A phenylalanine on a loop between two short strands dominated the site on the target, a thioredoxin-dependent peroxiredoxin from Bacteria candidate phyla. The starting design, a 91-residue minibinder, surrounded this residue with side chains from three helices. Nothing was tested at the bench, so all structures and effects on binding are computed predictions.

Target sequence: MTDTTPKPVFQVGDKAPTFDLPNQKGQIISSKQLLESGQKILLVFYPSDMTPGCTIQLCGIRDIYQEYRELNVTVLGINHGDQKSHQKFIDMHKYQFDILVDTDKIISREFGQIGSFFGNPTVKRGVILIDTNGKIIYIKQGQQDNQEVIKFVKGLPKD

Starting binder sequence: GLSEEELEKLVKEVVKEAEEEKEDPDMEFTEENFEVLMKFMRKAYEAYKNGRLDDAINAKKQKIREANPDGSEPFLRMAKRIKELLEEALQ

Predicted complex (target, then binder):
């Protein structure tokens, strides 16, 4: 039992928390730097590496990753797994995107993505899209529909 | 009494039954989640030996409800099932 603090509730239009987290190789990924460089960020929260549900979710992104790249969307997986677990997951399925190490689920909690398994905190399955201005523009709990996300991004005002 | 291996078999039965119900597609029985269940099974077994099984089960049910009021039912059933299997195995 690590945290009983009420979880934040986010809505489209809210300012996203910023983060500096290591990826699977220990390189620090800064949300602020990505957004300033013109990249939107699709955060993909999921409970655990190597499970069938998480594999389906991330392989779905892998299979269409070029479309996200062309839309200037950086995809970042995120959960509390360590560098070795994330690197193994990426290597096994050849993901083209990083997975962030969120030890103790701190950033997952800041984004309101903490659920429960048998009374223990877990990282929820869901996606949050952050625009270059730092605002949340799309939220979906559960398995994302990549074509819905891509259509949404394509429908945004240019600039 | 029950050995660690026998407790593990009971947890595996709880997991199998929960997977067959498939009410929550995001409920995954990872190694981490299996260990969560094993830790509680061990606690429940000790509570049974001290005449406190109902107290342990009710306390866990309370924590389950507090953690996720809207999605607690599958986990409440798991807690109930753990109680039933321990009582069956030890009676």

That phenylalanine, target F118, lay against binder V36, L37 and F40 of helix 2, K60 and I64 of helix 3, and F75, M78 and A79 of helix 4. The neighbouring target F117 met binder M27, F29, N33, L37 and F75. In a more polar patch, binder D26, E28, T30 and E32 engaged target S48, T51, G53, H80 and R125. Each trial made one edit to the parent sequence, meaning the best binder so far, and was compared with it.

In trial 1, K60R in helix 3 left predicted binding essentially unchanged. The lysine had rested against target F118. Arginine kept that contact and added hydrogen bonds to the F118 backbone and target N120, while binder K63 settled against target G119. The extra contacts brought no evident benefit, and the edit was not kept.

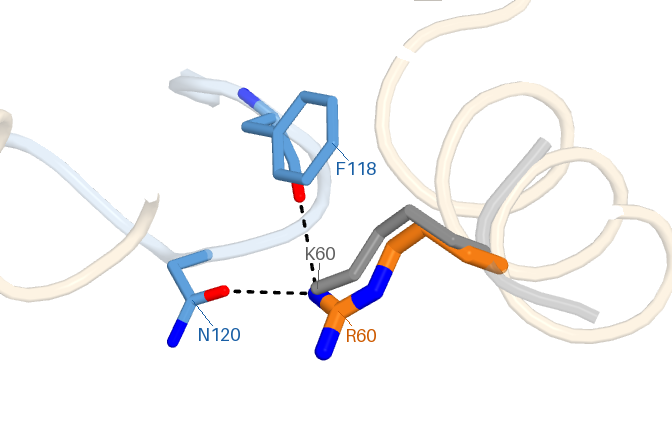
K60R is shown with target F118 and N120, with the old side chain in gray, the new one in orange and target residues in blue. These views use one predicted model apiece and draw its polar contacts as dashes; only those that persist from model to model count as bonds in the text.

Trial 2, K63R in the same helix, ranked about level with the parent sequence. The lysine only grazed target M1 and G119, and arginine only grazed G119. Exchanging one long, positive side chain for another probably mattered little at the rim of the interface, and lysine stayed.

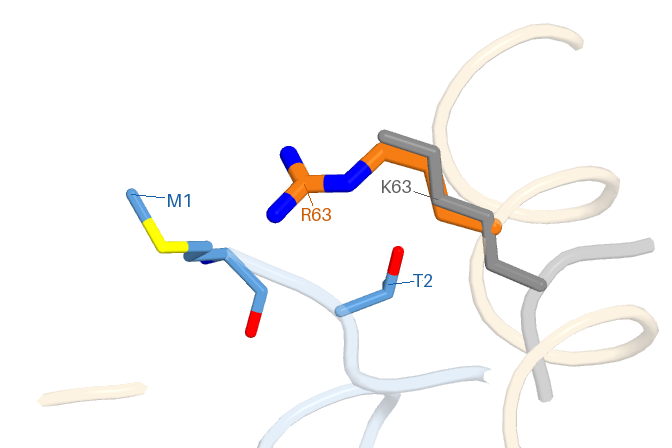
K63R is shown with target M1 and T2.

F75D in helix 4 improved predicted binding in trial 3. The binder phenylalanine had lain against target F117 and F118. Aspartate gave up F117 but still touched F118 and formed a hydrogen bond to its backbone, while binder M78 took up contact with F117. A carboxylate can accept a hydrogen bond from an exposed loop amide, so the gain may have come from adding a polar anchor while methionine covered for the missing ring. D75 entered the parent sequence.

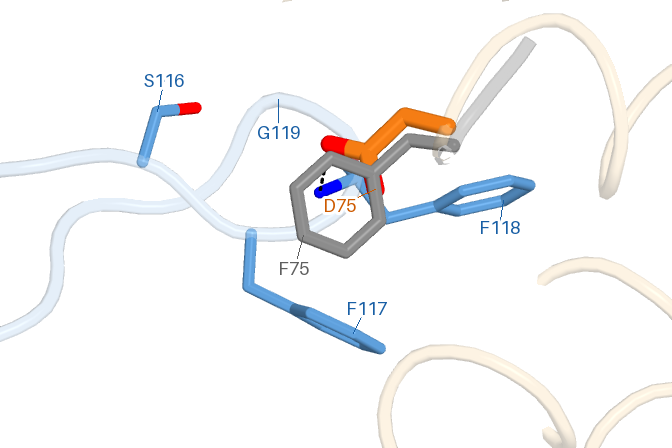
F75D is shown with target S116, F117, F118 and G119.

In trial 4, A67G in helix 3 ranked far lower and was discarded. The alanine methyl group had sat against target G119, whereas glycine made no steady contact. The binder shifted on the target, and its V36, I64 and A79 all lost contact with target F118. Removing a small support, together with glycine's tendency to loosen helices, may have disturbed the fit around the loop.

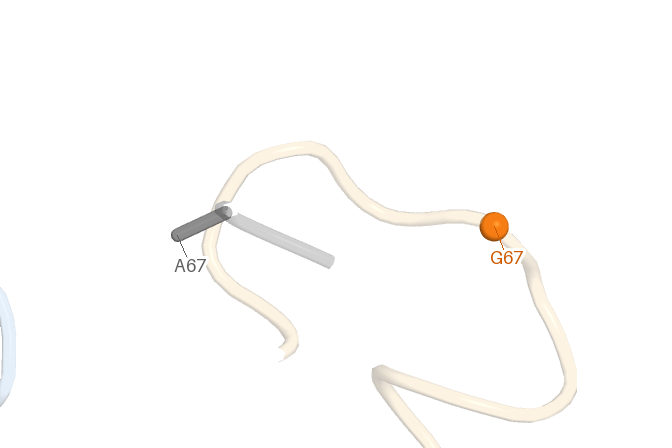
A67G is shown with the old binder laid onto the new pose, and no target residue is near enough to be drawn.

Trial 5 introduced E32Q in helix 2, and predicted binding was greatly reduced. Glutamate had formed a hydrogen bond with target H80. Glutamine merely brushed target S48, and binder T30 lost its own contact with S48. Because the two side chains are nearly the same size, the result suggested that the negative charge mattered here. Glutamate was retained.

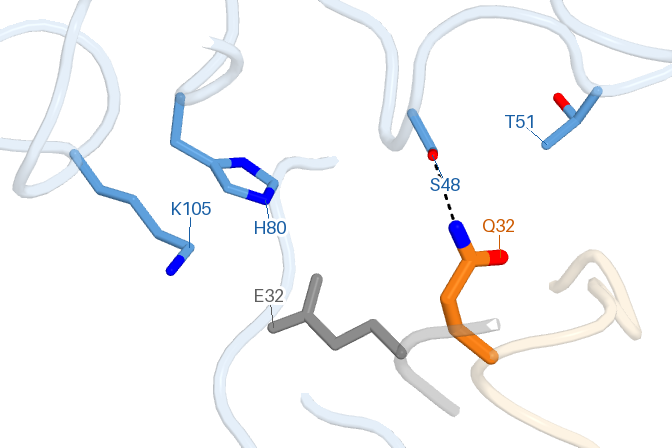
E32Q is shown with target S48, T51, H80 and K105.

Trial 6 applied K63R to the parent sequence containing D75, with no appreciable change in rank. Lysine and arginine each made only glancing contact with target G119, and the edit was not adopted.

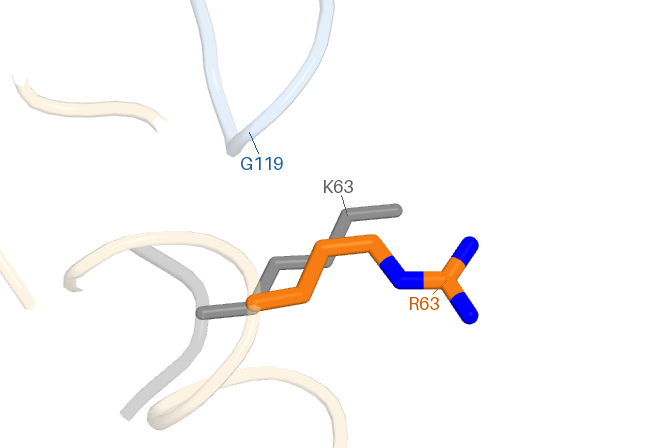
K63R is shown with target G119.

V36P in helix 2, the edit in trial 7, was predicted to be very harmful. Valine had touched target F117, F118 and N120, but proline reached only N120. Binder T30 also left target S48, although binder K60 gained a hydrogen bond to the target F118 backbone. Lost contact with the aromatic pair probably contributed, and proline, which lacks a backbone amide hydrogen, may also have distorted the helix. The edit was rejected.

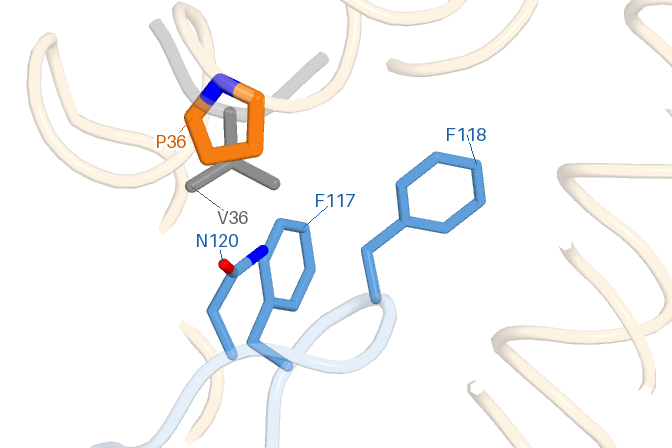
V36P is shown with target F117, F118 and N120.

In trial 8, A67M was predicted to be harmless but offered no gain, so alanine stayed. Methionine lay against target G119 as alanine had, and binder K60 gained the hydrogen bond to the target F118 backbone. Taken with the glycine result, this suggested that position 67 needed a helix-compatible side chain to meet the loop, with extra length adding little.

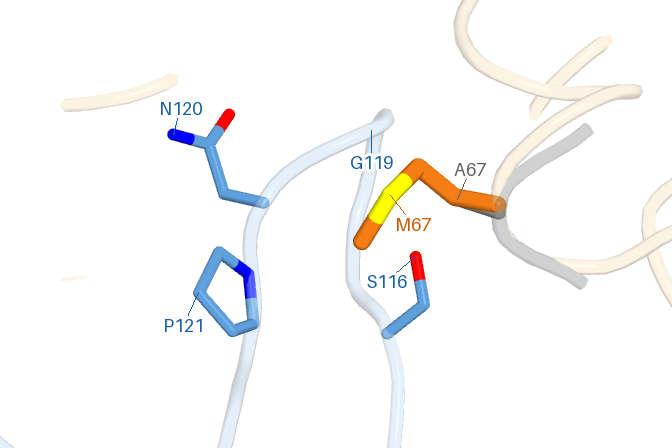
A67M is shown with target S116, G119, N120 and P121.

Predicted binding was about the same after L37Y in helix 2, tested in trial 9. Both leucine and tyrosine contacted target F117 and F118. Binder K60 again bonded to the F118 backbone, while binder M78 lost F117. The position appeared to accept either an aliphatic or an aromatic surface against the rings, and leucine was kept.

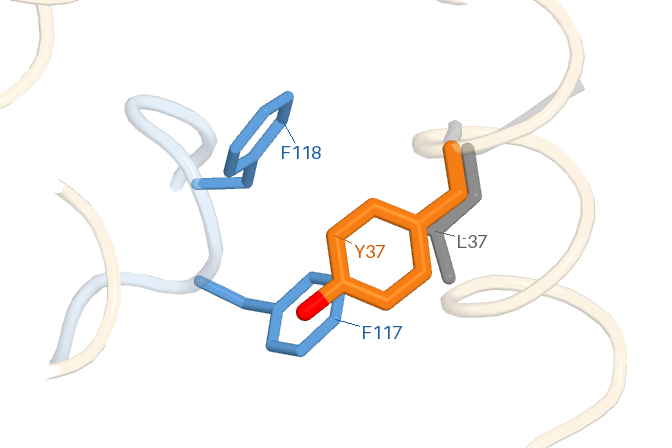
L37Y is shown with target F117 and F118.

Trial 10, I64F in helix 3, ranked far below the parent sequence and was dropped. Isoleucine had pressed against target F118, but phenylalanine found no stable contact. Binder A67 lost target G119, and binder D75 lost both its packing and its hydrogen bond with F118, although binder K60 gained its backbone bond there. The larger, rigid ring probably did not fit the wall of the pocket around F118.

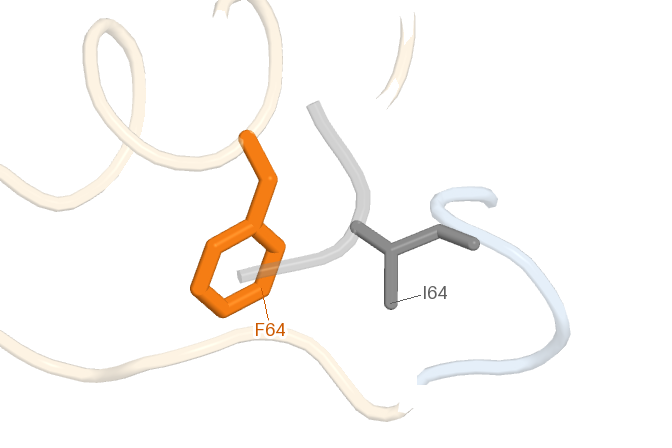
I64F is shown with the old binder superimposed on the new pose, with no target residue close enough to be drawn.

In trial 11, N33H in helix 2 ranked higher and was carried forward. Histidine contacted target F117, as asparagine had. Nearby, binder E32 exchanged its hydrogen bond with target H80 for a salt bridge with target K105, and binder K60 bonded to the target F118 backbone. The imidazole ring may have suited F117 better, or the salt bridge may have helped. The K60 bond was a weaker explanation, having also appeared with neutral and harmful edits.

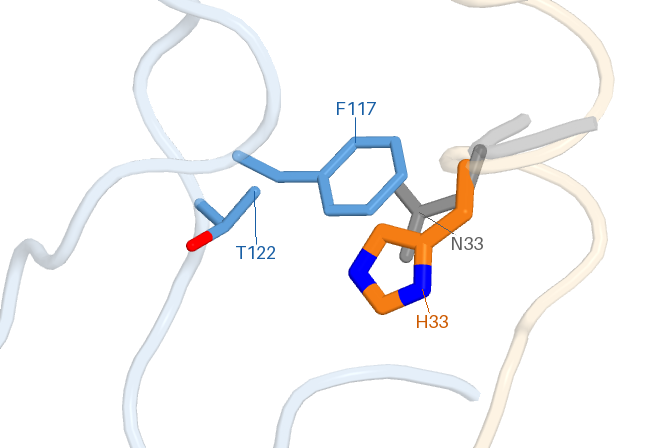
N33H is shown with target F117 and T122.

E28Y, in the loop before helix 2, sharply reduced predicted binding in trial 12. Glutamate had formed hydrogen bonds with target T51 and the G53 backbone, leaned on target P52 and made a salt bridge with target R125. Tyrosine only rested against G53, and binder E32 switched back from target K105 to H80. A carboxylate seemed well matched to this spot, where an arginine lay beside the start of a target helix, and a bulky neutral ring could not supply the same bonds. Glutamate remained.

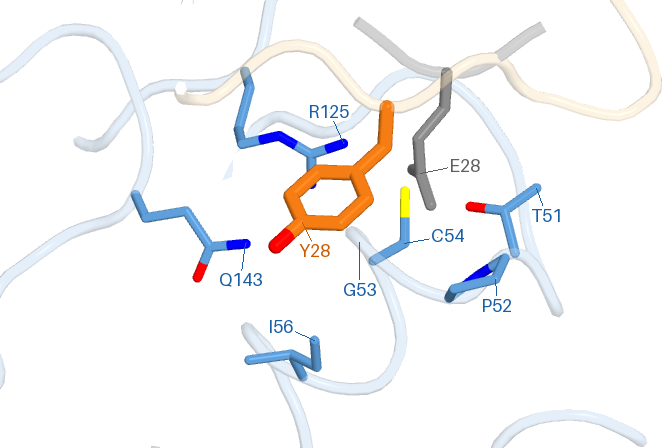
E28Y is shown with target T51, P52, G53, C54, I56, R125 and Q143.

Trial 13 made K63R with H33 now present, and predicted binding was effectively unchanged. Lysine had packed against target G119, whereas arginine scarcely reached it. That contact apparently contributed little, and the parent sequence stood.

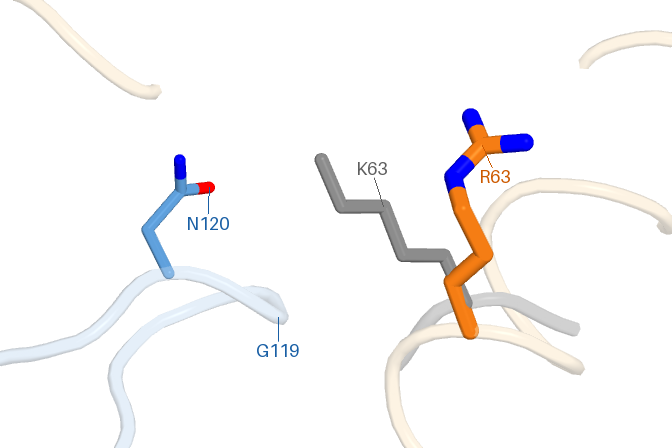
K63R is shown with target G119 and N120.

In trial 14, E32L was predicted to be strongly harmful and was not kept. The salt bridge to target K105 disappeared, leucine only skimmed target S48 and H80, and binder T30 lost S48. Both a polar and a nonpolar neutral replacement had now ranked far lower, supporting the inference that this patch favored a carboxylate.

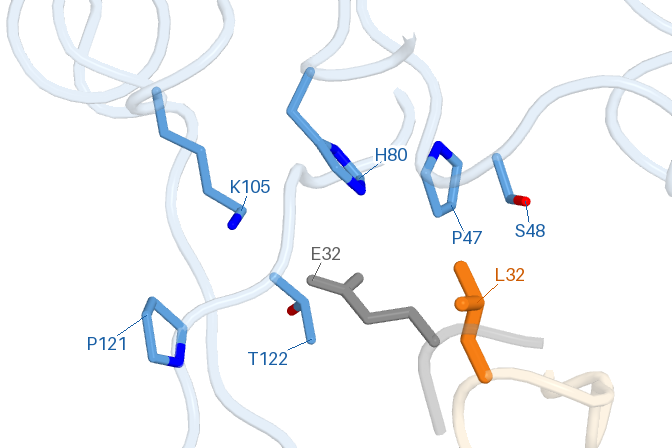
E32L is shown with target P47, S48, H80, K105, P121 and T122.

V36Y was predicted to be helpful in trial 15 and joined the parent sequence. Tyrosine kept valine's contacts with target F117 and N120, gave up F118, and formed a hydrogen bond to the backbone of target P121. Binder E32 also regained its bond to target H80. The ring plausibly preserved packing against F117 while carrying a hydroxyl far enough to reach the target strand.

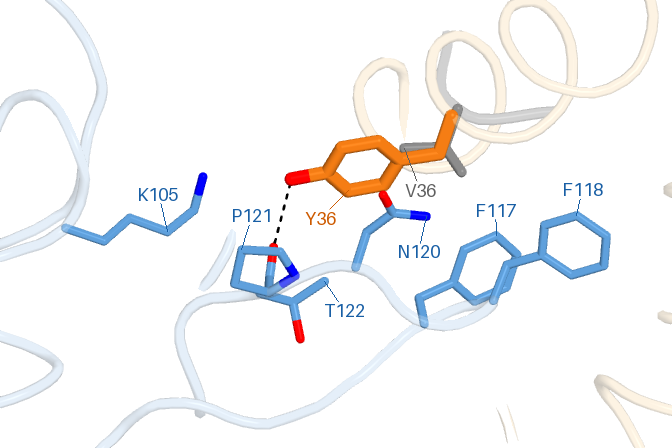
V36Y is shown with target K105, F117, F118, N120, P121 and T122.

Trial 16 changed the same position with Y36N, which ranked far lower and was discarded. Asparagine touched only target N120, losing F117 and the bond to P121. Binder D75 lost its packing and hydrogen bond with target F118, although binder E28 gained contact with target T51. Like proline, asparagine failed to meet F117, suggesting that a short polar group could not replace tyrosine's reach and nonpolar surface.

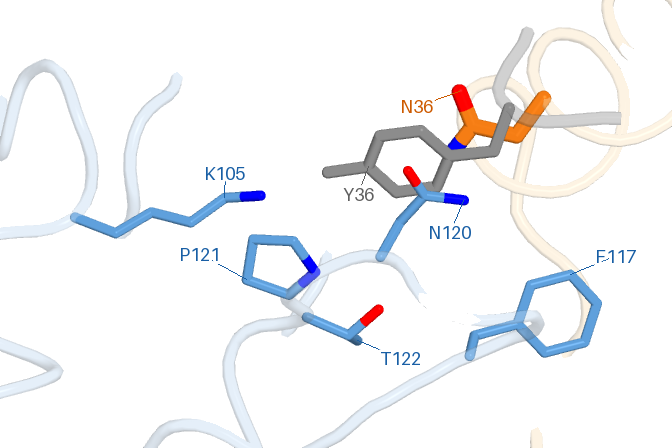
Y36N is shown with target K105, F117, N120, P121 and T122.

The best design overall came from trial 15 and carried N33H/V36Y/F75D. It ranked far higher than the starting design, and its interface was predicted with confidence.

Final binder sequence: GLSEEELEKLVKEVVKEAEEEKEDPDMEFTEEHFEYLMKFMRKAYEAYKNGRLDDAINAKKQKIREANPDGSEPDLRMAKRIKELLEEALQ

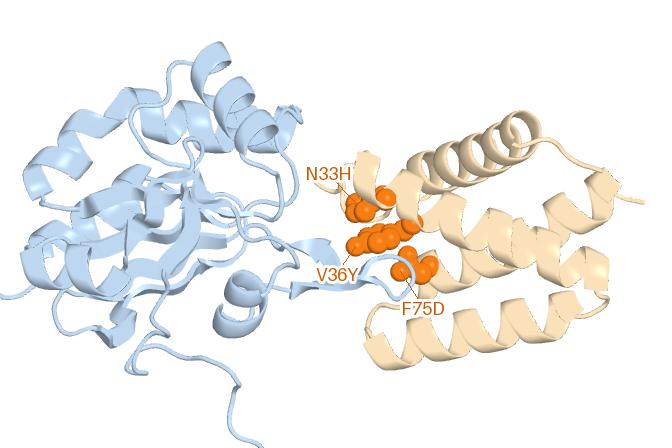
The whole final complex is shown with the target in pale blue, the binder in pale orange and the side chains that differ from the start as orange spheres.

The predictions favored a binder that enclosed target F117 and F118 in mostly nonpolar side chains and formed hydrogen bonds to the nearby backbone. Binder L37, F40, I64, M78, A79 and I82 lined the pocket for F118, while M27, F29, H33 and Y36 helped cover F117. The preferred residues were histidine at binder position 33, tyrosine at 36 reaching the target P121 backbone, and aspartate at 75 bonding to the target F118 backbone. In the polar patch, the predictions favored glutamate at binder position 28, facing target T51, G53 and R125, and at 32, facing target H80 and K105.

Tyrosine at binder position 37, arginine at 60 or 63 and methionine at 67 were tolerated without predicted gain. The changes to avoid, by these predictions, were removing the charge at 28 or 32, placing proline or asparagine at 36, enlarging 64 to phenylalanine, and trimming 67 to glycine.